# Side-chain swaps in a nanobody against NirD

A lone arginine stood out among the aromatic, aliphatic and polar residues of the site studied on NirD, the nitrite reductase small subunit from Pseudomonadota. The binder was a 125-residue nanobody. All structures and binding effects reported here were computed, and none was measured.

Target sequence: MMWKNICKASELDQDQGVSVTVEGKEIGVFLVDEKPYAIADICPHAYARLSQGFVDGDTVECPLHEAVFEIKTGKCTKGPGSDVTIYPIQIVDGQVQIQL

Starting nanobody: EVQLVESGGGLVQPGGSLRLSCAASGVTLPVLAYGWFRQAPGKGREFVATHRIEGGGDRTNYADSVKGRFTISRDNAGNSVYLQMNSLRAEDTAVYYCLFLIRISPGSRIGDIYWGQGTQVTVSS

The predicted pose of the binder on its target:
């Protein structure tokens, strides 16, 4: 497994996720307490992007329905949903890097 | 380019009714879902109602706080979405936003969310 650069760290924001596509995978990147986190971007029920959802501290709510996910773990904590995949992520020299 | 324009907001007494409209233009790919969210002063955005156009299970969902009072609907052409709000209460005061989920490409199951600018609903004596 290799680290891939996906965006600049300066593009991350605590109030809004960033959507990236890496090797055909849809990834949502979030900043929680100044640390980066990466989860699968597609809500499993509605096919909406979680990166377009509503961030509240360490959770994100799907913009289409009431499903809520823990950003750090990908666990679905509200709604009828499955958990979402998480990805290893780091910041090196101002670059956000991810492992698929 | 996709644009959503809400209308129908205003000032209404408790127990009254309003009908919100959301007109979509520039939609060139299939719509997957539509809905309404609201944001009251000092609070986060709150789910109100959504409808998924395809899929199994219950395709129309309402927040518990509005069930039985609000009804989401769409015109025959699918370019306008409505929210009928009955038996309004002070706690329904908010800016109401419509949304559409529109396919990102003809073959994709994935959509992007588009939001309107919002319309103010105020329920006050």
């Amino acid at each position: 497994m290799m680290w891939k650069n996906i965006c600049k760290a300066s593009e991350l924001d605590q109030d809004q996720g960033v959507s990236v596509t890496v090797e055909g995978k849809e990834i949502g990147v979030f900043l929680v307490d100044e640390k980066p986190y990466a989860i699968a971007d597609i809500c499993p029920h509605a096919y909406a992007r979680l990166s377009q959802g509503f961030v509240d501290g360490d959770t994100v709510e799907c913009p289409l329905h009431e499903a809520v996910f823990e950003i750090k773990t990908g666990k679905c904590t509200k709604g009828p949903g499955s958990d979402v995949t998480i990805y290893p992520i780091q910041i090196v020299d101002g670059q956000v890097q991810i492992q698929l | 380019e996709v644009q959503l324009v809400e209308s129908g907001g205003g000032l209404v007494q408790p127990g009254g009714s309003l009908r919100l409209s959301c007109a979509a233009s520039g939609v060139t790919l299939p719509v997957l879902a539509y809905g309404w969210f609201r944001q009251a002063p000092g609070k986060g955005r709150e789910f109100v109602a959504t409808h998924r156009i395809e899929g199994g299970g219950d395709r129309t969902n309402y927040a518990d706080s509005v069930k039985g009072r609000f009804t989401i609907s769409r015109d025959n052409a699918g370019n306008s979405v409505y929210l009928q709000m009955n038996s309004l209460r002070a706690e329904d005061t908010a800016v109401y936003y419509c949304l559409f989920l529109i396919r990102i490409s003809p073959g994709s199951r994935i959509g992007d969310i588009y939001w309107g600018q919002g319309t103010q609903v105020t329920v006050s004596s």

Numbering is sequential along each chain, not by an antibody scheme. Target residues are labelled NirD; all others belong to the nanobody. Each step modified the best design so far, called the template, and was compared with it.

## Step 1: R109->W

R109, in CDR3, only grazed NirD Y47. The variant's predicted hold on the target was looser, and the swap was dropped. No reliable pose emerged, so the cause remained unclear.

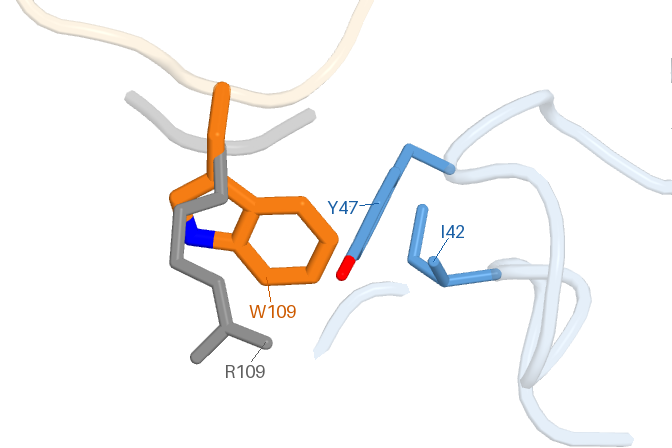
R109->W near NirD I42 and Y47, with the old side chain gray, the new one orange and target residues blue. Each close-up shows one of several predicted models, with close polar atoms joined by dashes; the text goes by what most predictions agree on, which may be fewer bonds.

## Step 2: L99->Y

L99, in CDR3, made marginal contact with NirD P63 and L64. In a phrase, predicted binding was far better, and this variant became the template. Y99 packed against NirD F54 and hydrogen-bonded to the NirD P63 backbone; pairing a ring with a hydroxyl probably let it do both. The pose also shifted: framework R45 gained hydrogen bonds to NirD Q16 and G53, while T50 lost its bond to the NirD L64 backbone.

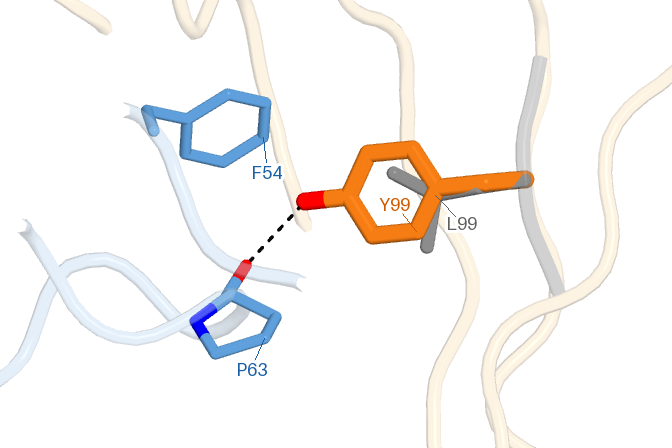
L99->Y with NirD F54 and P63, the old binder laid onto the new pose.

## Step 3: R109->L and I110->Y

In CDR3, R109 brushed NirD Y47 and I110 rested on NirD I42. Predicted binding after these swaps was weaker, and neither was kept. Both new side chains packed on NirD Y47, and Y110 retained the NirD I42 contact, so the contacts did not explain the decline.

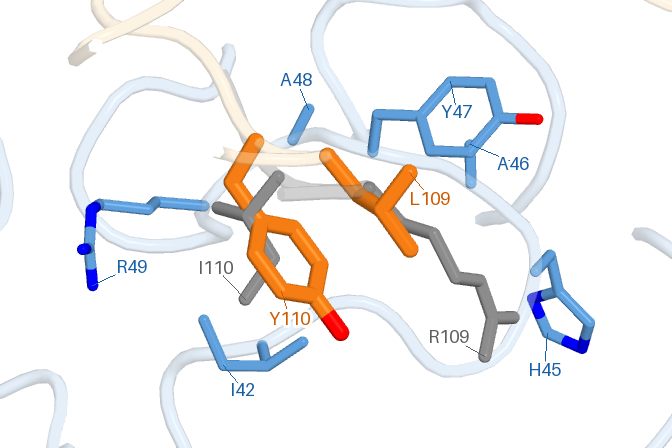
R109->L and I110->Y near NirD I42, Y47 and R49.

## Step 4: L101->N

L101, in CDR3, lay against NirD A48 and L64. The swap counted as neutral for predicted binding, and the template stood. N101 touched only NirD L64, while Y99 gained packing on NirD P63. A hydrophobic side chain appeared dispensable here.

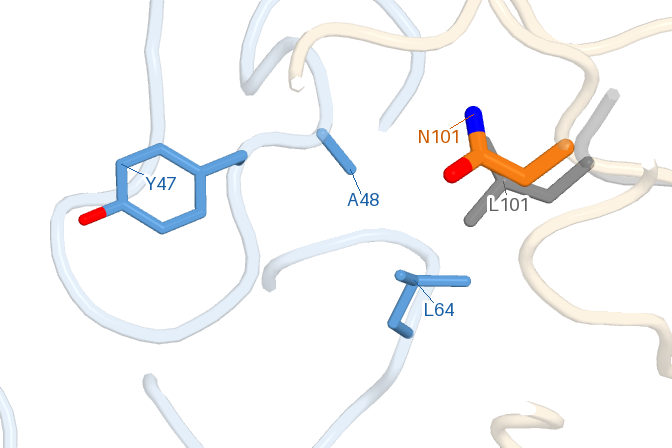
L101->N with NirD Y47, A48 and L64.

## Step 5: D112->W

D112, in CDR3, formed a salt bridge with NirD R49. The modelled hold on the target was far looser, and the swap was rejected. No dependable pose was obtained. Removing the arginine's acidic partner, with nothing to replace it, was a plausible cause.

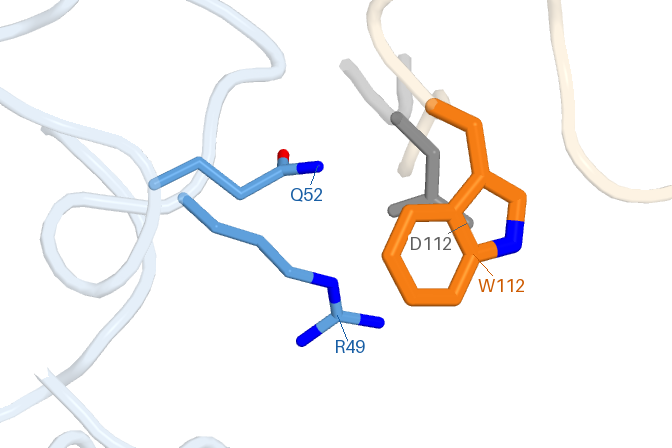
D112->W with NirD R49 and Q52.

## Step 6: Y99->W and I110->F

Y99 packed on NirD F54 and bonded to the NirD P63 backbone, while I110 touched NirD I42. In a word, predicted binding was worse, so the template was retained. W99 gave up both tyrosine contacts for packing on NirD L64, and F110 spread across NirD E26, I42, Y47 and R49. Losing the tyrosine's interactions may have outweighed this broader contact, although the swaps were not separated.

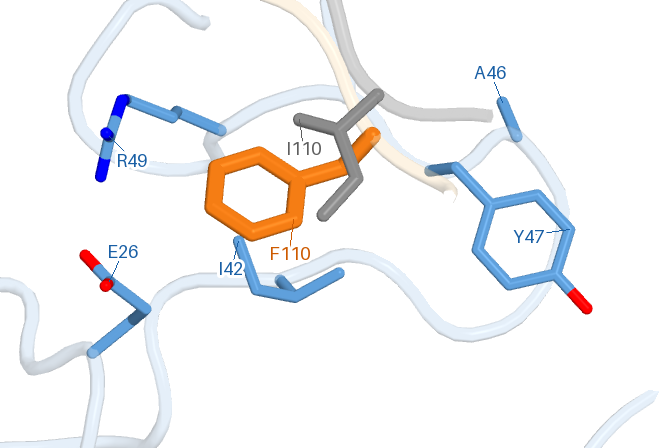
I110->F with NirD E26, I42, Y47 and R49.

## Step 7: T50->S and G111->V

T50, in CDR2, packed on NirD L64, and G111, in CDR3, shared a backbone-to-backbone hydrogen bond with NirD Y47. Binding was predicted to be weaker, and both swaps were discarded. S50 made no stable contact. V111 kept the bond and reached NirD A48, but framework R45 and F47 lost their packing on NirD F54. Either the missing threonine methyl or the bulk replacing glycine could have been responsible.

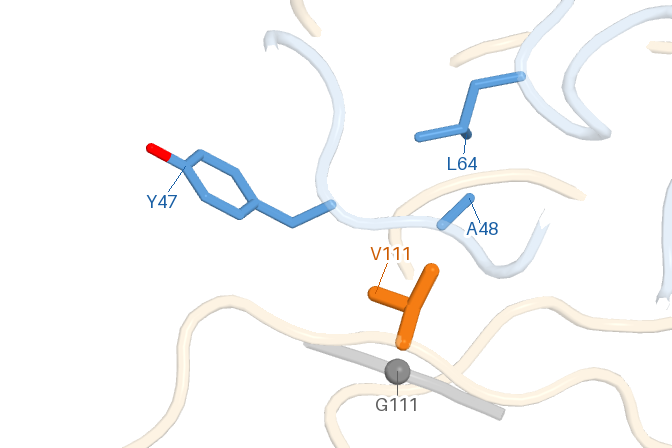
G111->V with NirD Y47, A48 and L64.

## Step 8: G55->R and L101->I

G55, in CDR2, scarcely reached NirD Y47, and L101 contacted NirD A48 and L64. The pair was a large downgrade to predicted binding and was not kept. R55 found no lasting partner, and I101 traded NirD A48 for NirD P63. T50 left NirD L64 and F47 left NirD F54, suggesting a disturbed fit that could not be assigned to either swap.

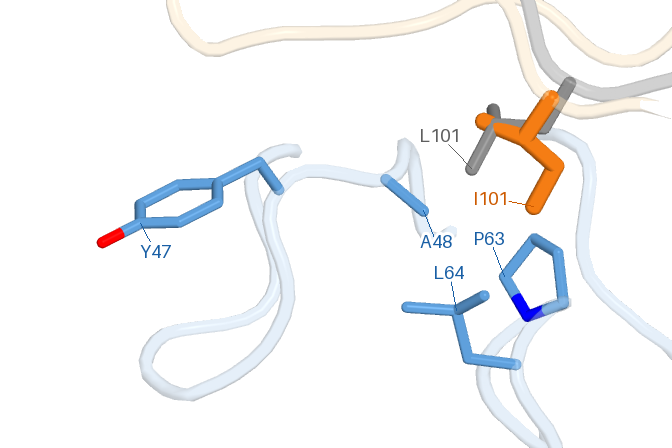
L101->I with NirD Y47, A48, P63 and L64.

## Step 9: I104->D

I104, in CDR3, lay at the edge of contact with NirD R49. The predicted hold was neither firmer nor looser, and the template was unchanged. D104 formed a salt bridge with that arginine, the G111 backbone bonded to it too, and I110 gained NirD Y47. With D112 already present, a second acid may have been redundant.

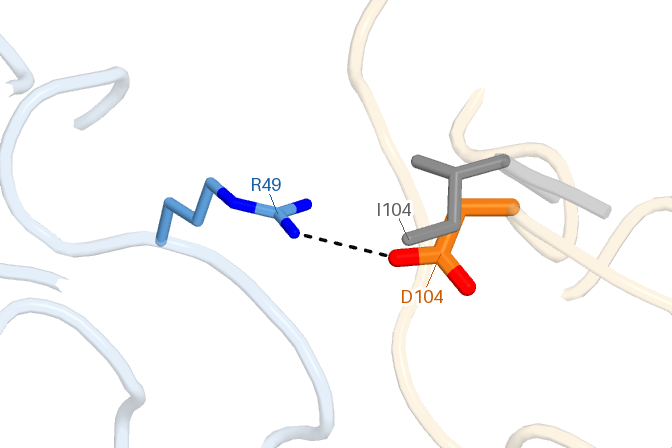
I104->D with NirD R49.

## Step 10: R52->K

R52, in CDR2, packed on NirD L64 and E66 and formed a salt bridge with the latter. The computed verdict on binding was worse, and arginine stayed. K52 preserved the bridge and bonded to the NirD H45 backbone but lost both packing contacts. Packing therefore seemed to matter here, beyond charge alone.

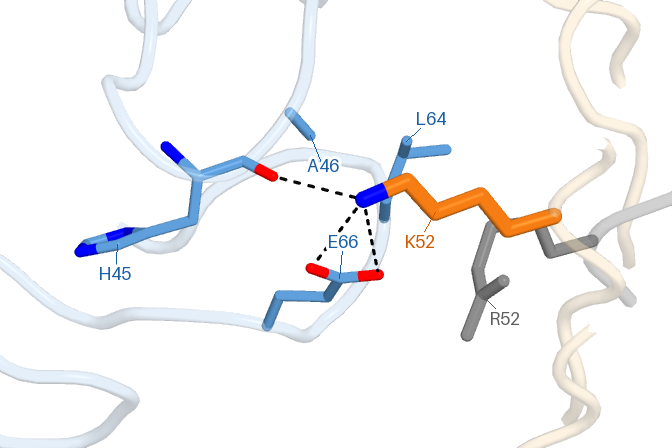
R52->K with NirD H45, L64 and E66.

## Step 11: R52->F and L101->I

R52 engaged NirD L64 and E66, while L101 touched NirD A48 and L64. Predicted binding was weaker after the pair, which was set aside. Each new side chain contacted only NirD L64, and I113 lost NirD P63. Leaving NirD E66 without this partner may have contributed, although the effect of I101 was not isolated.

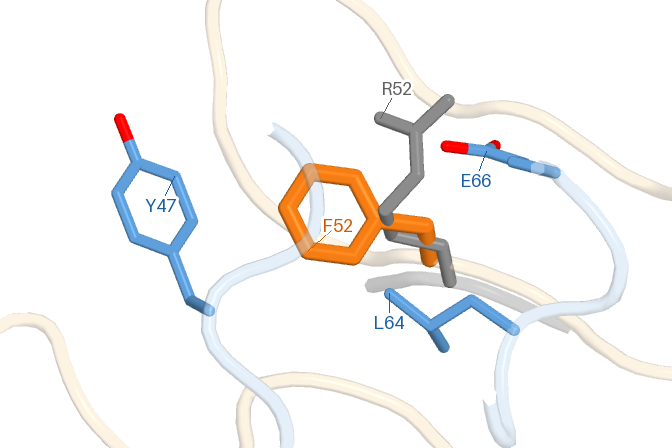
R52->F with NirD Y47, L64 and E66.

## Step 12: T50->V and R52->I

Both CDR2 residues packed on NirD L64, and R52 also packed and paired its charge with NirD E66. The swaps were an upgrade to predicted binding and entered the template. V50 and I52 both met NirD L64, and I52 still packed on NirD E66. That glutamate gained a salt bridge from R59 and a hydrogen bond from framework N61. The branched, nonpolar pair probably suited the leucine while neighbours satisfied the charge; neither swap was tested alone.

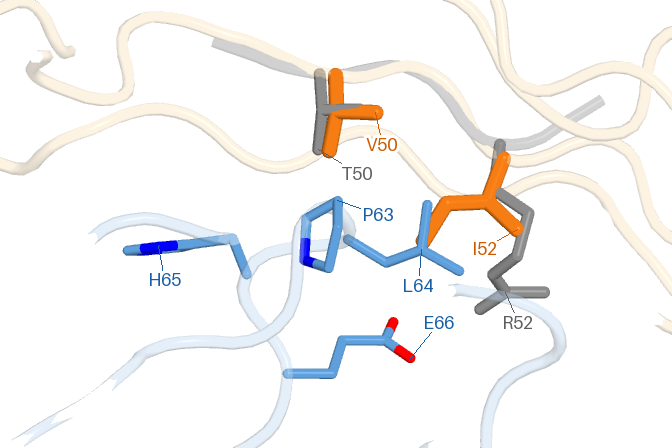
T50->V and R52->I with NirD P63, L64, H65 and E66.

## Step 13: I104->D and D112->W

I104 hardly touched NirD R49, whereas D112 formed a salt bridge with it. The predicted hold was firmer, and both swaps were carried forward. D104 took over the bridge, and W112 packed on NirD S19, R49 and Q52. The G111 backbone also bonded to NirD R49, and I110 gained NirD Y47. Singly, on the earlier template, D104 had been neutral and W112 strongly unfavorable in the predictions. Relocating the acid probably freed position 112 for a large ring.

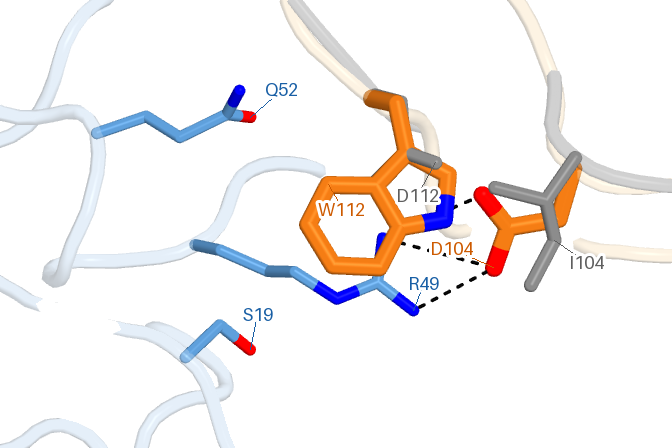
I104->D and D112->W with NirD S19, R49 and Q52.

## Step 14: I110->Q

I110 packed on NirD I42 and Y47. In a word, the predicted effect was neutral, and isoleucine was retained. Q110 kept only NirD I42, while R109 lost its packing on NirD Y47 and R59 its packing on NirD E66. These contacts apparently contributed little.

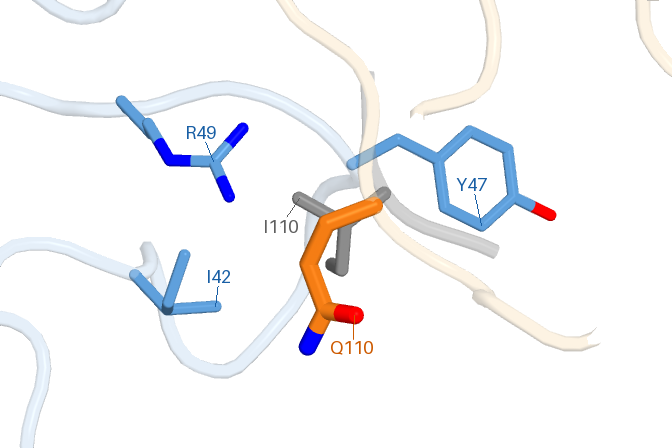
I110->Q with NirD I42, Y47 and R49.

## Step 15: R109->G and W112->P

R109 rested on NirD Y47, and W112 covered NirD S19, R49 and Q52. Modelled binding was much weaker, and both swaps were rejected. G109 made no persistent contact, P112 only skimmed NirD Q52, and G111 lost its bond to NirD R49. Lost packing and altered loop geometry were both likely contributors.

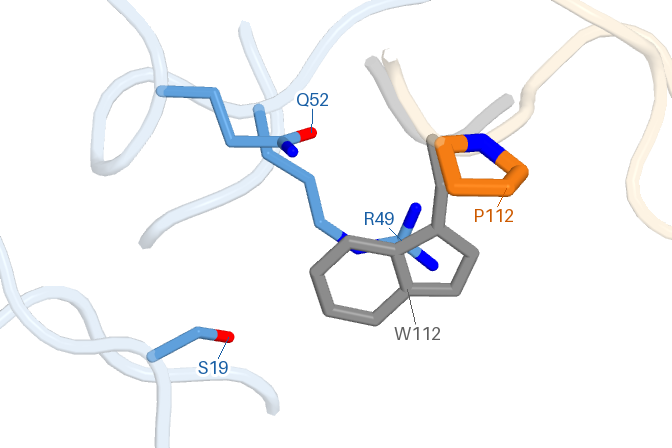
W112->P with NirD S19, R49 and Q52.

## Step 16: R59->L and G111->A

R59, in CDR2, packed on NirD E66 and formed a salt bridge with it; the G111 backbone bonded to NirD Y47 and R49. The pair amounted to a severe downgrade in predicted binding and was dropped. A111 kept both bonds, although I110 lost NirD Y47. L59 had no steady contact, and I52 and N61 also disengaged from NirD E66. The loss of this network was a likely cause, but a cost from alanine could not be excluded.

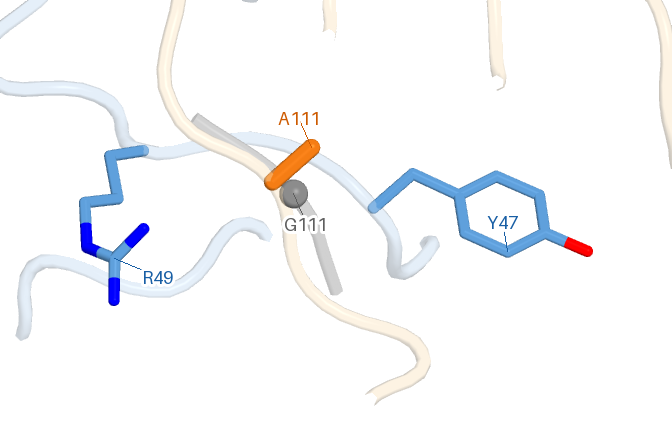
G111->A with NirD Y47 and R49.

## The resulting design and what NirD favored

The best design came from step 13 and carried T50->V, R52->I, L99->Y, I104->D and D112->W. It was predicted to bind far better than the start, with a confidently modelled interface.

Final nanobody: EVQLVESGGGLVQPGGSLRLSCAASGVTLPVLAYGWFRQAPGKGREFVAVHIIEGGGDRTNYADSVKGRFTISRDNAGNSVYLQMNSLRAEDTAVYYCYFLIRDSPGSRIGWIYWGQGTQVTVSS

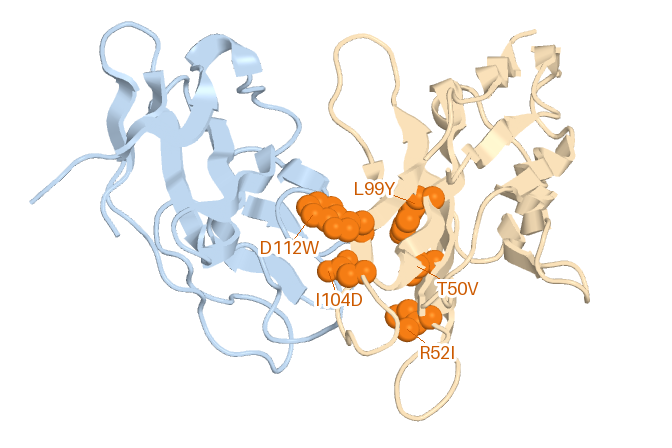
The final complex, with NirD pale blue, the nanobody pale orange and side chains differing from the start as orange spheres.

The predictions favored tyrosine at 99, joining framework F37 and F47 on NirD F54 while bonding to the NirD P63 backbone. They favored branched, nonpolar side chains at 50 and 52 against NirD L64, with R59 and N61 satisfying NirD E66. NirD R49 was best served by an acid at 104 and tryptophan at 112, alongside the backbone bonds of G111. Positions 101 and 110 each tolerated a polar amide.

The predictions argued against leaving NirD R49 or E66 without an opposite charge, and against lysine at 52 or tryptophan at 109. Variants with an aromatic residue at 110, isoleucine at 101, proline at 112 or a side chain at 111 also fared worse, although each carried a second swap. Additional contacts alone did not reliably improve predicted binding.